Side-chain replacements in a minibinder directed at a bacterial globin domain

A lone arginine, long and positively charged, stood among the methionines, alanines and tyrosines of the largely helical site examined here. The site belonged to a globin family profile domain-containing protein from a Rhodospirillaceae bacterium.

The target sequence, possibly one domain of that protein, was: METPDIEFQDEANTLNFQSASDKFYNVLQNDLPEFTQLFTNPEKQHMMFYAALRSIDGLKDNKTKLAVYLRSIGVKHKMLGLTHYHMEIGRNAFEQAIFAGGKDLTHDQRQFYIDSFSQIEKNMGF

The starting minibinder, of 64 residues, was: GLTAEDKLAQLLVSYYFSDEGKFNKLISILKKDEDEAVEELEKILKGDSKEEIRKAVREFRKFL

Co-folded model of the target and the binder:
């Protein structure tokens, strides 16, 4: 049989939000077990990370709305009194999360989410 | 643009820090019978189909 050797490659360009949120939550709990004391509703943190990540993705084609959204997140988190230590751990957890959920993404595609987190850090005063 | 899931995500994040009552109401809606949750959210997320709203309910329920 003369079947073409051409293999159709799936060009999945969507972050796996579930895998990313699962990874973030797990890394943060391992590296900063006291994080539950930093938030009002700690049992909802897993869902809230998922929701935030989906929101950022949904705004990726509208830089103005995205910037406003990221500022809102940063300002609201600024009241938590997080230290540079907390942010270093959170940044590492976030980067691991994007790698886990973005295995099929390009570097530039993953960098979009990492840059969005950096903007939130900046809006928090870091 | 935005999907029903994106809109729900934005509402959850917005209310989480700014309006605990509305946040808890959204959570309670998500915990209702699926058909009931969809009907409640249809009133809030105008412009989205019931099918899209149902998909959003199912995705967020995975955390509850």
């Amino acid at each position: 049989m003369e079947t073409p050797d051409i293999e159709f490659q799936d060009e999945a360009n969507t972050l796996n939000f579930q895998s990313a949120s699962d990874k973030f939550y797990n890394v943060l709990q391992n590296d900063l077990p006291e994080f539950t004391q930093l938030f009002t509703n700690p049992e909802k943190q897993h869902m809230m990370f998922y929701a935030a990540l989906r929101s950022i993705d949904g705004l990726k084609d509208n830089k103005t709305k995205l910037a406003v959204y990221l500022r809102s997140i940063g300002v609201k988190h600024k009241m938590l009194g997080l230290t540079h230590y907390h942010m270093e751990i959170g940044r590492n957890a976030f980067e691991q999360a994007i790698f886990a959920g973005g295995k099929d993404l390009t570097h530039d595609q993953r960098q979009f989410y990492i840059d969005s987190f950096s903007q939130i850090e900046k809006n928090m005063g870091f | 643009g935005l999907t029903a899931e994106d809109k729900l995500a934005q509402l959850l994040v917005s209310y989480y820090f700014s309006d605990e009552g509305k946040f808890n109401k959204l959570i309670s809606i998500l915990k209702k019978d699926e058909d009931e949750a969809v009907e409640e959210l249809e009133k809030i997320l105008k412009g989205d189909s019931k099918e899209e709203i149902r998909k959003a309910v199912r995705e967020f329920r995975k955390f509850l």

Every structure and binding effect described here was a computational prediction, and none was measured. Each variant was made from the best design so far, termed the incumbent, and all replacements were in the binder.

The first variant carried p.Ala9Arg in helix 1. The starting design could not be placed reliably on the target, so the contacts of its residues, Ala9 included, were unknown. Predicted binding by the variant trailed that of the incumbent. With a long cationic side chain in place of a methyl group the placement remained uncertain, leaving no structural explanation.

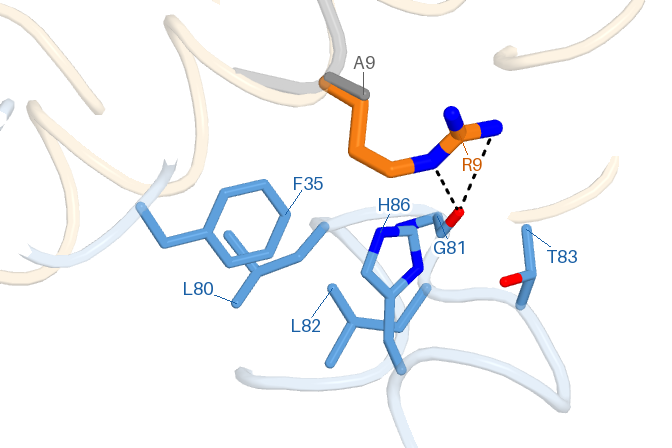
Binder replacement p.Ala9Arg is shown with the old binder laid onto the new pose, the old side chain gray, the new one orange, and target residues including Phe35, Leu80 and His86 blue. In every panel, a dashed line is a polar contact in that particular model; a bond that most other predictions lack is treated as absent in the text.

The next variant combined p.Phe23Tyr and p.Ile27Lys in helix 2 with p.Ala37Val in helix 3, all at positions without known partners. When these were introduced, modelled binding declined. Helix 2 had become more polar, but no dependable complex emerged to show whether that mattered.

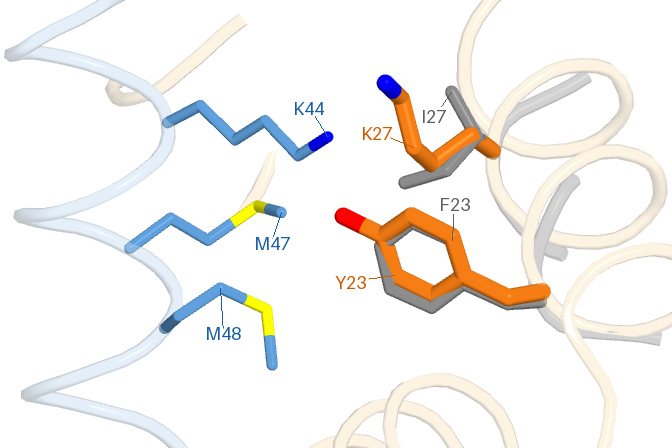
Replacements p.Phe23Tyr and p.Ile27Lys are shown with target Lys44, Met47 and Met48, the old binder laid onto the new pose.

In helix 1, p.Glu5Gln removed a negative charge while p.Phe17Glu put one in place of an aromatic ring. The pair was a predicted loss for binding. Contacts were unresolved both before and after, and the two effects could not be separated.

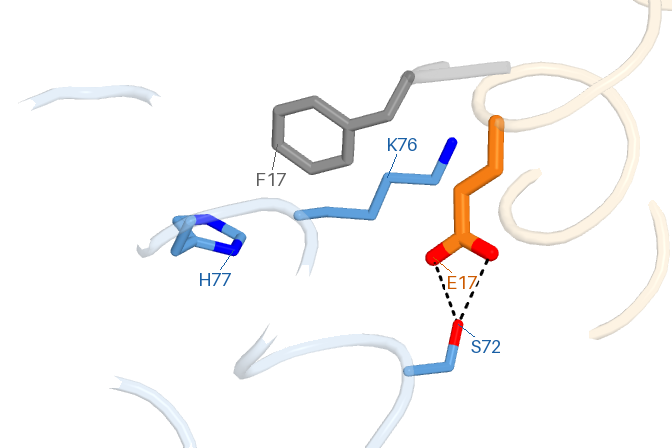
Replacement p.Phe17Glu is shown with target Ser72, Lys76 and His77.

The single replacement p.Val13Tyr exchanged a compact branched residue of helix 1 for a large phenolic one. Computed binding by this variant fell short of the incumbent's. The ring may have been too bulky, although the model offered no trustworthy geometry to confirm it.

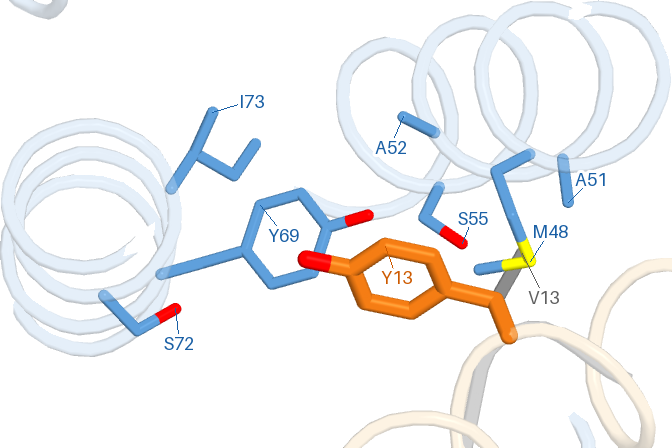
Replacement p.Val13Tyr is shown with target residues including Met48, Ala51, Ala52 and Tyr69, the old binder superposed on the new pose.

Another variant paired p.Phe17Pro in helix 1 with the conservative p.Ile27Leu in helix 2. With both in place, predicted binding weakened, and the binder's position stayed unsettled. Proline lacks the amide hydrogen used in helical hydrogen bonding and might have distorted helix 1, but it was not tested alone.

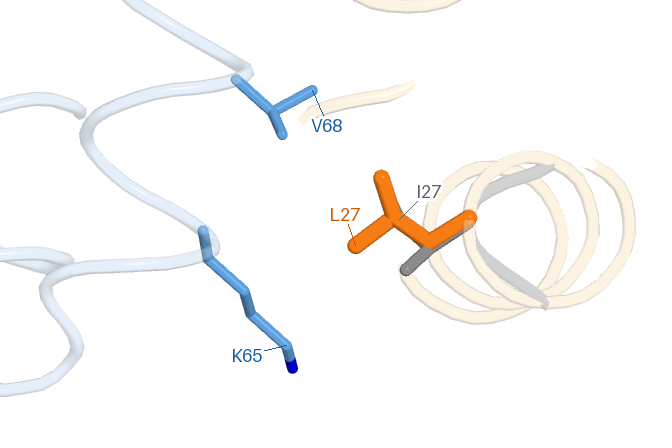
Replacement p.Ile27Leu is shown with target Lys65 and Val68, the old binder laid onto the new pose.

The replacements p.Thr3Val, p.Ala9Gly and p.Ile27Thr altered the N-terminal loop, helix 1 and helix 2, respectively. Together they were a loss for modelled binding, and the starting design remained the incumbent. No contacts could be assigned, though glycine and threonine both favor helices less than the residues they displaced.

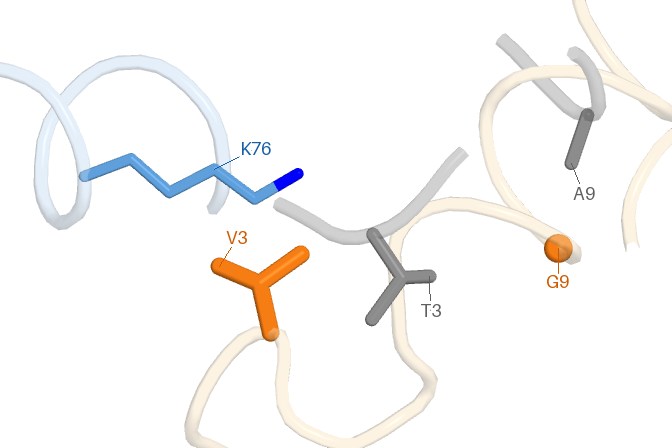
Replacements p.Ala9Gly and p.Thr3Val are shown with target Lys76, the old binder superposed on the new pose.

Three helix 1 residues with no established partners were changed together by p.Glu5Gln, p.Ser14Glu and p.Phe17Trp. Predicted binding by this variant far surpassed that of the incumbent, and all three replacements were carried forward. The binder now adopted a well-defined position. Its Trp17 lay against target Phe39, Lys76, His77 and Leu80, its Gln5 rested on target Arg54, and its Glu14 only grazed target Lys76. The broad indole ring plausibly anchored the complex, since it can cover aromatic and aliphatic groups alike, including the stem of a lysine. That reading fitted the earlier losses with glutamate or proline at position 17, although no variant isolated the tryptophan.

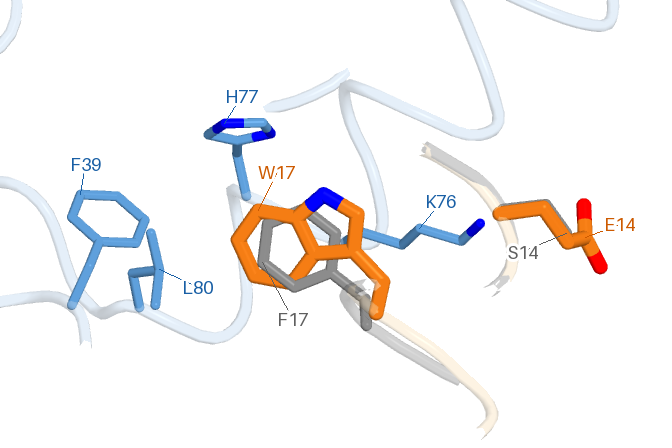
Replacements p.Phe17Trp and p.Ser14Glu are shown with target Phe39, Lys76, His77 and Leu80.

On this new background, p.Phe60Trp in helix 4 was combined with p.Leu64Met in the C-terminal loop. Binder Phe60 had contacted target Met47, Tyr50, Ala51 and Arg54, and Leu64 had touched target Lys44. When the pair was introduced, computed binding declined sharply. The binder could no longer be positioned with confidence. A space already filled by a phenyl ring may have had no room for indole, though a contribution from the methionine could not be excluded.

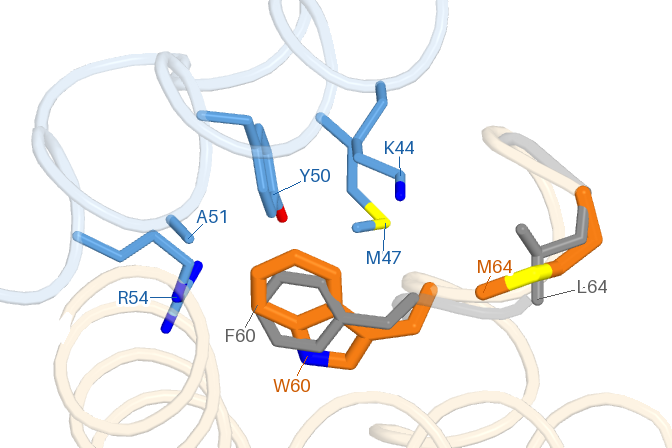
Replacements p.Phe60Trp and p.Leu64Met are shown with target Lys44, Met47, Tyr50, Ala51 and Arg54.

The replacement p.Leu12Glu changed a helix 1 leucine that lay against target Met47. It was a large predicted loss for binding, and the defined complex disappeared. A carboxylate beside methionine would give up water without finding a compensating charge, which probably explained the result. Disturbed packing within the binder was also possible.

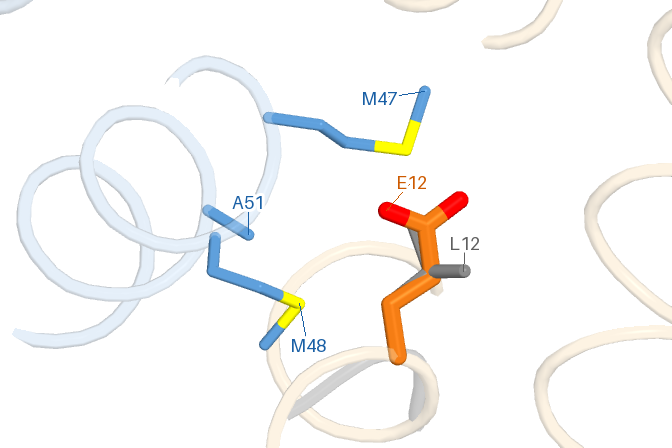
Replacement p.Leu12Glu is shown with target Met47, Met48 and Ala51.

The following variant joined p.Leu2Ala in the N-terminal loop to p.Phe63Tyr in helix 4. Binder Leu2 had covered target Gly58, while Phe63 had sat against target His46, Met47 and Tyr50. Modelled binding by the variant lagged far behind that of the incumbent. Ala2 made no lasting contact, whereas Tyr63 kept the ring's partners and added a hydrogen bond to target Ser21. Elsewhere, binder Asp6 and Val13 gained contact with target Gly58 and Tyr69, respectively, and binder Glu59 ceased to pack against target Tyr50. The lost leucine contact or the cost of burying a hydroxyl may have outweighed the gains, but the contacts did not readily explain so large a decline.

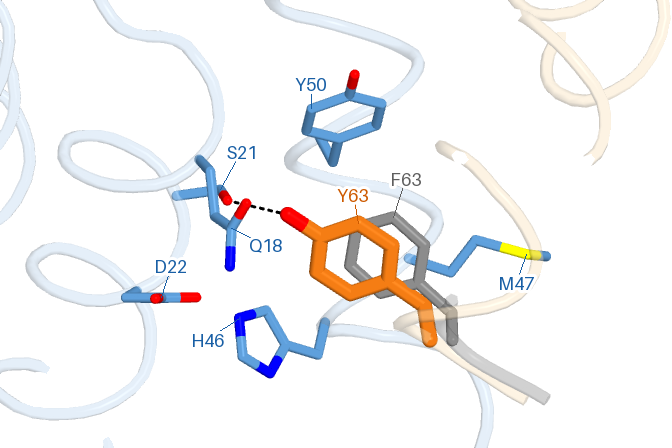
Replacement p.Phe63Tyr is shown with target residues including Ser21, His46, Met47 and Tyr50.

In helix 1, p.Asp6Glu lengthened a residue that formed a salt bridge with target Arg54, and p.Ser18Asp added a charge where serine had no persistent partner. When both were introduced, predicted binding improved, and the variant became the incumbent. Binder Glu6 retained the bridge and lay against target Gly58, albeit near the like charge of target Asp57. Binder Asp18 formed a new salt bridge with target Lys76, while Gln5 largely withdrew from target Arg54. Pairing an acid with each of these basic residues probably helped secure both ends of the helix, though the share due to each replacement was unknown.

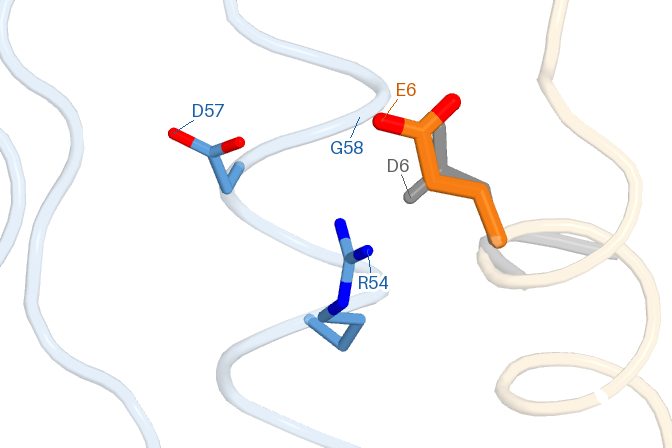
Replacement p.Asp6Glu is shown with target Arg54, Asp57 and Gly58.

Next, p.Gln5Met in helix 1 accompanied p.Phe23Asp in helix 2. Binder Gln5 had only brushed target Arg54, whereas Phe23 had rested on target Lys44 and Met48. The combination was a severe loss for computed binding. Met5 settled against Arg54, but Asp23 scarcely reached Lys44 and left Met48. Binder Ala9 and Val13 also lost their respective contacts with target Arg54 and Met48, and the bridge from binder Asp18 to target Lys76 broke. Removing aromatic cover from the methionine seemed the likelier cause, with effects that spread along the interface.

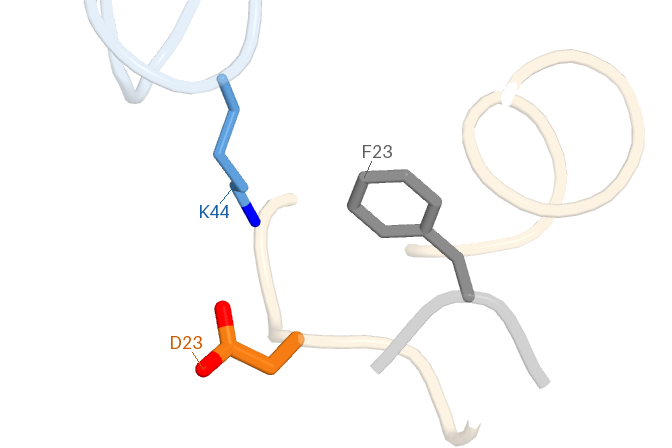
Replacement p.Phe23Asp is shown with target Lys44, the old binder laid onto the new pose.

A further variant carried p.Leu12Ile in helix 1, p.Ile27Lys in helix 2 and p.Leu64Pro at the C terminus. Binder Leu12 had contacted target Met47, Ile27 had contacted target Lys44 and Met47, and Leu64 had lightly touched the same two. Predicted binding resembled that of the incumbent, which was retained. Ile12 met target Met47 and Ala51, Lys27 kept only Met47, and Pro64 lay on target Glu43. Binder Tyr16 gained packing against target Lys44 and Gln45, and binder Trp17 picked up target Met48 as Phe23 lost it. Isoleucine presumably preserved the nonpolar character that glutamate had removed at position 12, and the methylene chain of lysine may have partly stood in for Ile27.

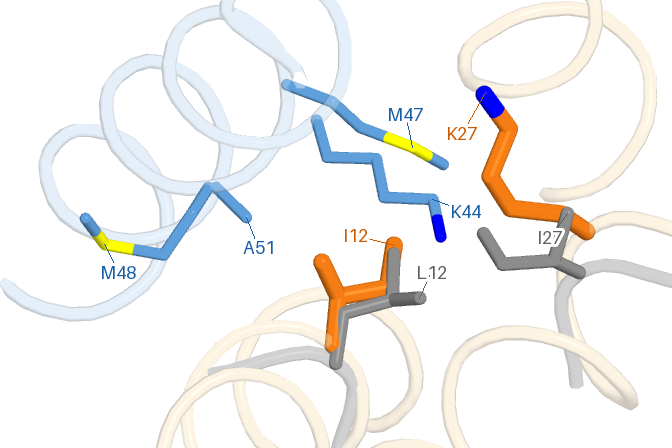
Replacements p.Leu12Ile and p.Ile27Lys are shown with target Lys44, Met47, Met48 and Ala51.

The replacement p.Asp48Ser affected a binder loop residue with no regular target contact. When it was introduced, modelled binding held steady, and the change was not kept. Serine likewise found no partner, suggesting that this position contributed little to recognition.

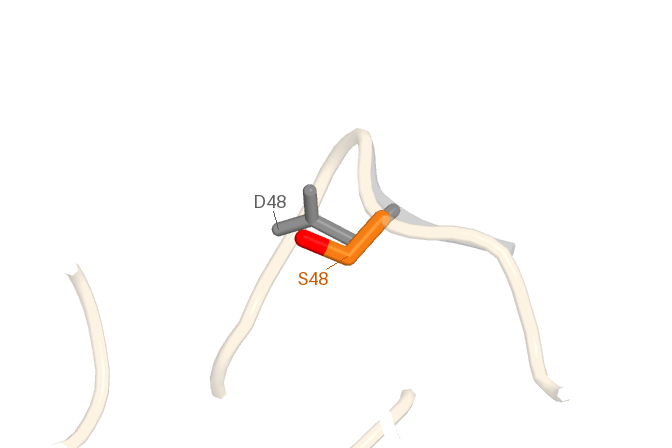
Replacement p.Asp48Ser is shown, with no target residue near enough to be drawn.

In helix 1, p.Gln10Ile replaced a glutamine that lay against target Ser55 and shared a backbone hydrogen bond with it. The replacement was a predicted gain for binding and was carried forward. Ile10 preserved both interactions and also reached target Leu59. The hydrogen bond evidently did not need the glutamine amide, so the benefit probably came from setting a branched hydrocarbon against the target leucine.

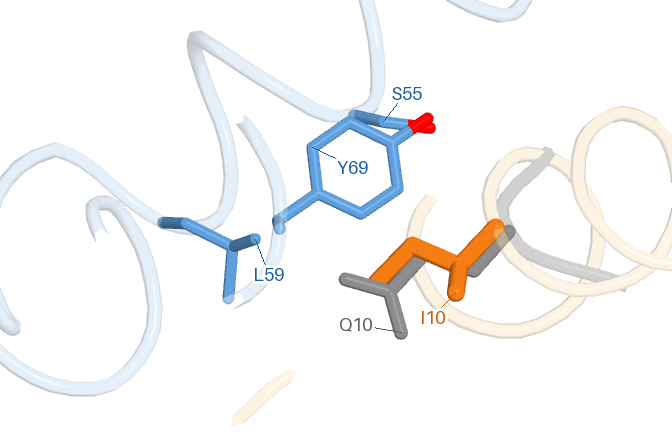
Replacement p.Gln10Ile is shown with target Ser55, Leu59 and Tyr69.

The replacements p.Ala9Gly in helix 1 and p.Phe63Tyr in helix 4 were then combined. Binder Ala9 had fitted against target Ala51 and Arg54, and Phe63 against target His46, Met47 and Tyr50. Computed binding by this variant trailed the incumbent's by a wide margin, and no reliable arrangement remained. Glycine may have left a gap and loosened the helix, while the tyrosine hydroxyl may have been poorly accommodated. Each had appeared in an earlier predicted loss, but neither was examined alone.

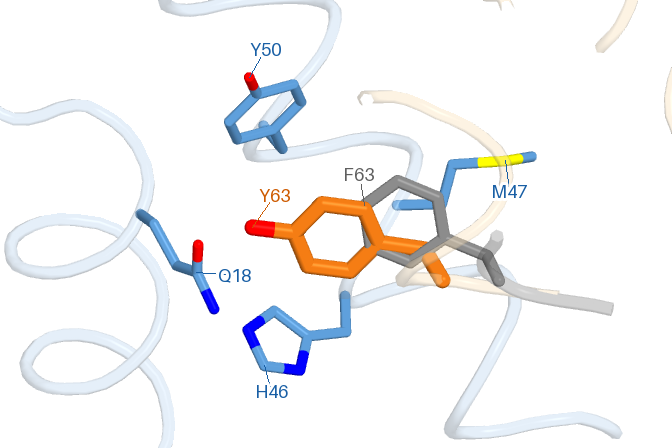
Replacement p.Phe63Tyr is shown with target Gln18, His46, Met47 and Tyr50.

Another helix 1 variant contained p.Glu6Asp, p.Ala9Phe and p.Glu14Val. Binder Glu6 had bridged to target Arg54 beside Asp57 and Gly58, Ala9 had contacted target Ala51 and Arg54, and Glu14 had skimmed target Lys76. When the three were introduced, predicted binding declined steeply, and the binder's placement became uncertain. Aspartate at position 6 had been compatible with a defined complex before, and Glu14 was peripheral, so crowding by Phe9 was the most plausible, though unproven, cause.

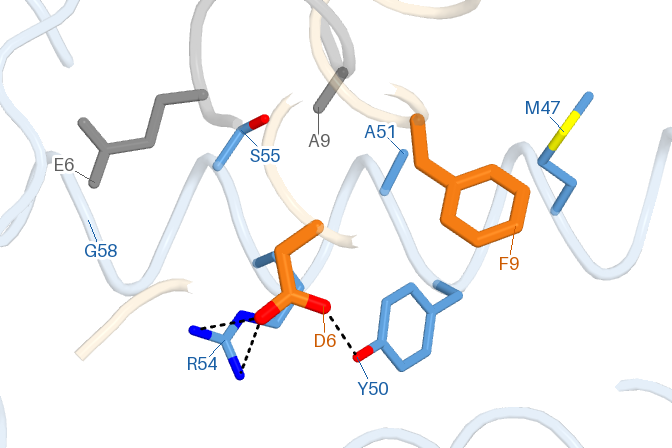
Replacements p.Ala9Phe and p.Glu6Asp are shown with target residues including Tyr50, Ala51, Arg54 and Gly58.

The best design overall carried p.Glu5Gln, p.Asp6Glu, p.Gln10Ile, p.Ser14Glu, p.Phe17Trp and p.Ser18Asp. Its predicted binding far exceeded that of the starting design, and its interface was modelled with confidence.

Its sequence was: GLTAQEKLAILLVEYYWDDEGKFNKLISILKKDEDEAVEELEKILKGDSKEEIRKAVREFRKFL

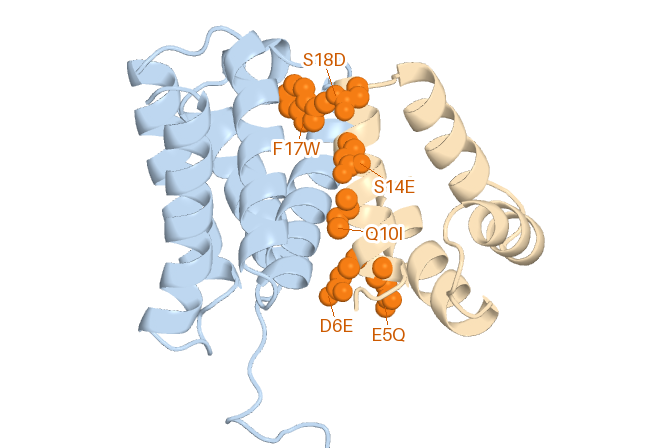
The whole final complex is shown with the target pale blue, the binder pale orange, and side chains that differ from the start as orange spheres.

Taken together, the predictions favored a binder whose first helix presented a nonpolar face flanked by acids. Binder Glu6 and Asp18 paired with target Arg54 and Lys76. Between them, small Ala9 fitted against target Ala51 and Arg54, Ile10 reached target Ser55 and Leu59, compact Val13 met target Met48, Ala51, Ala52 and Tyr69, and broad Trp17 covered target Lys76, His77 and Leu80. Binder Tyr16 added a hydrogen bond to target Gln45. From the other helices, hydrophobic Phe23, Ile27, Phe60 and Phe63 covered the target surface around Met47, Met48 and Tyr50. Polar groups completed the interface, with binder Glu59 engaging target Tyr50 and Arg54, and binder Lys62 bonding to target Gln18.

The predictions disfavored an acid facing the target methionines, most directly at binder position 12 and probably at 23, and disfavored tyrosine at 13 in the starting design. Evidence from combined replacements also argued against glycine or bulk at 9, a shorter side chain at 2, and larger or more polar rings at 60 and 63. What they favored was keeping the close-fitting nonpolar center intact while adding hydrophobic reach and complementary charge around it.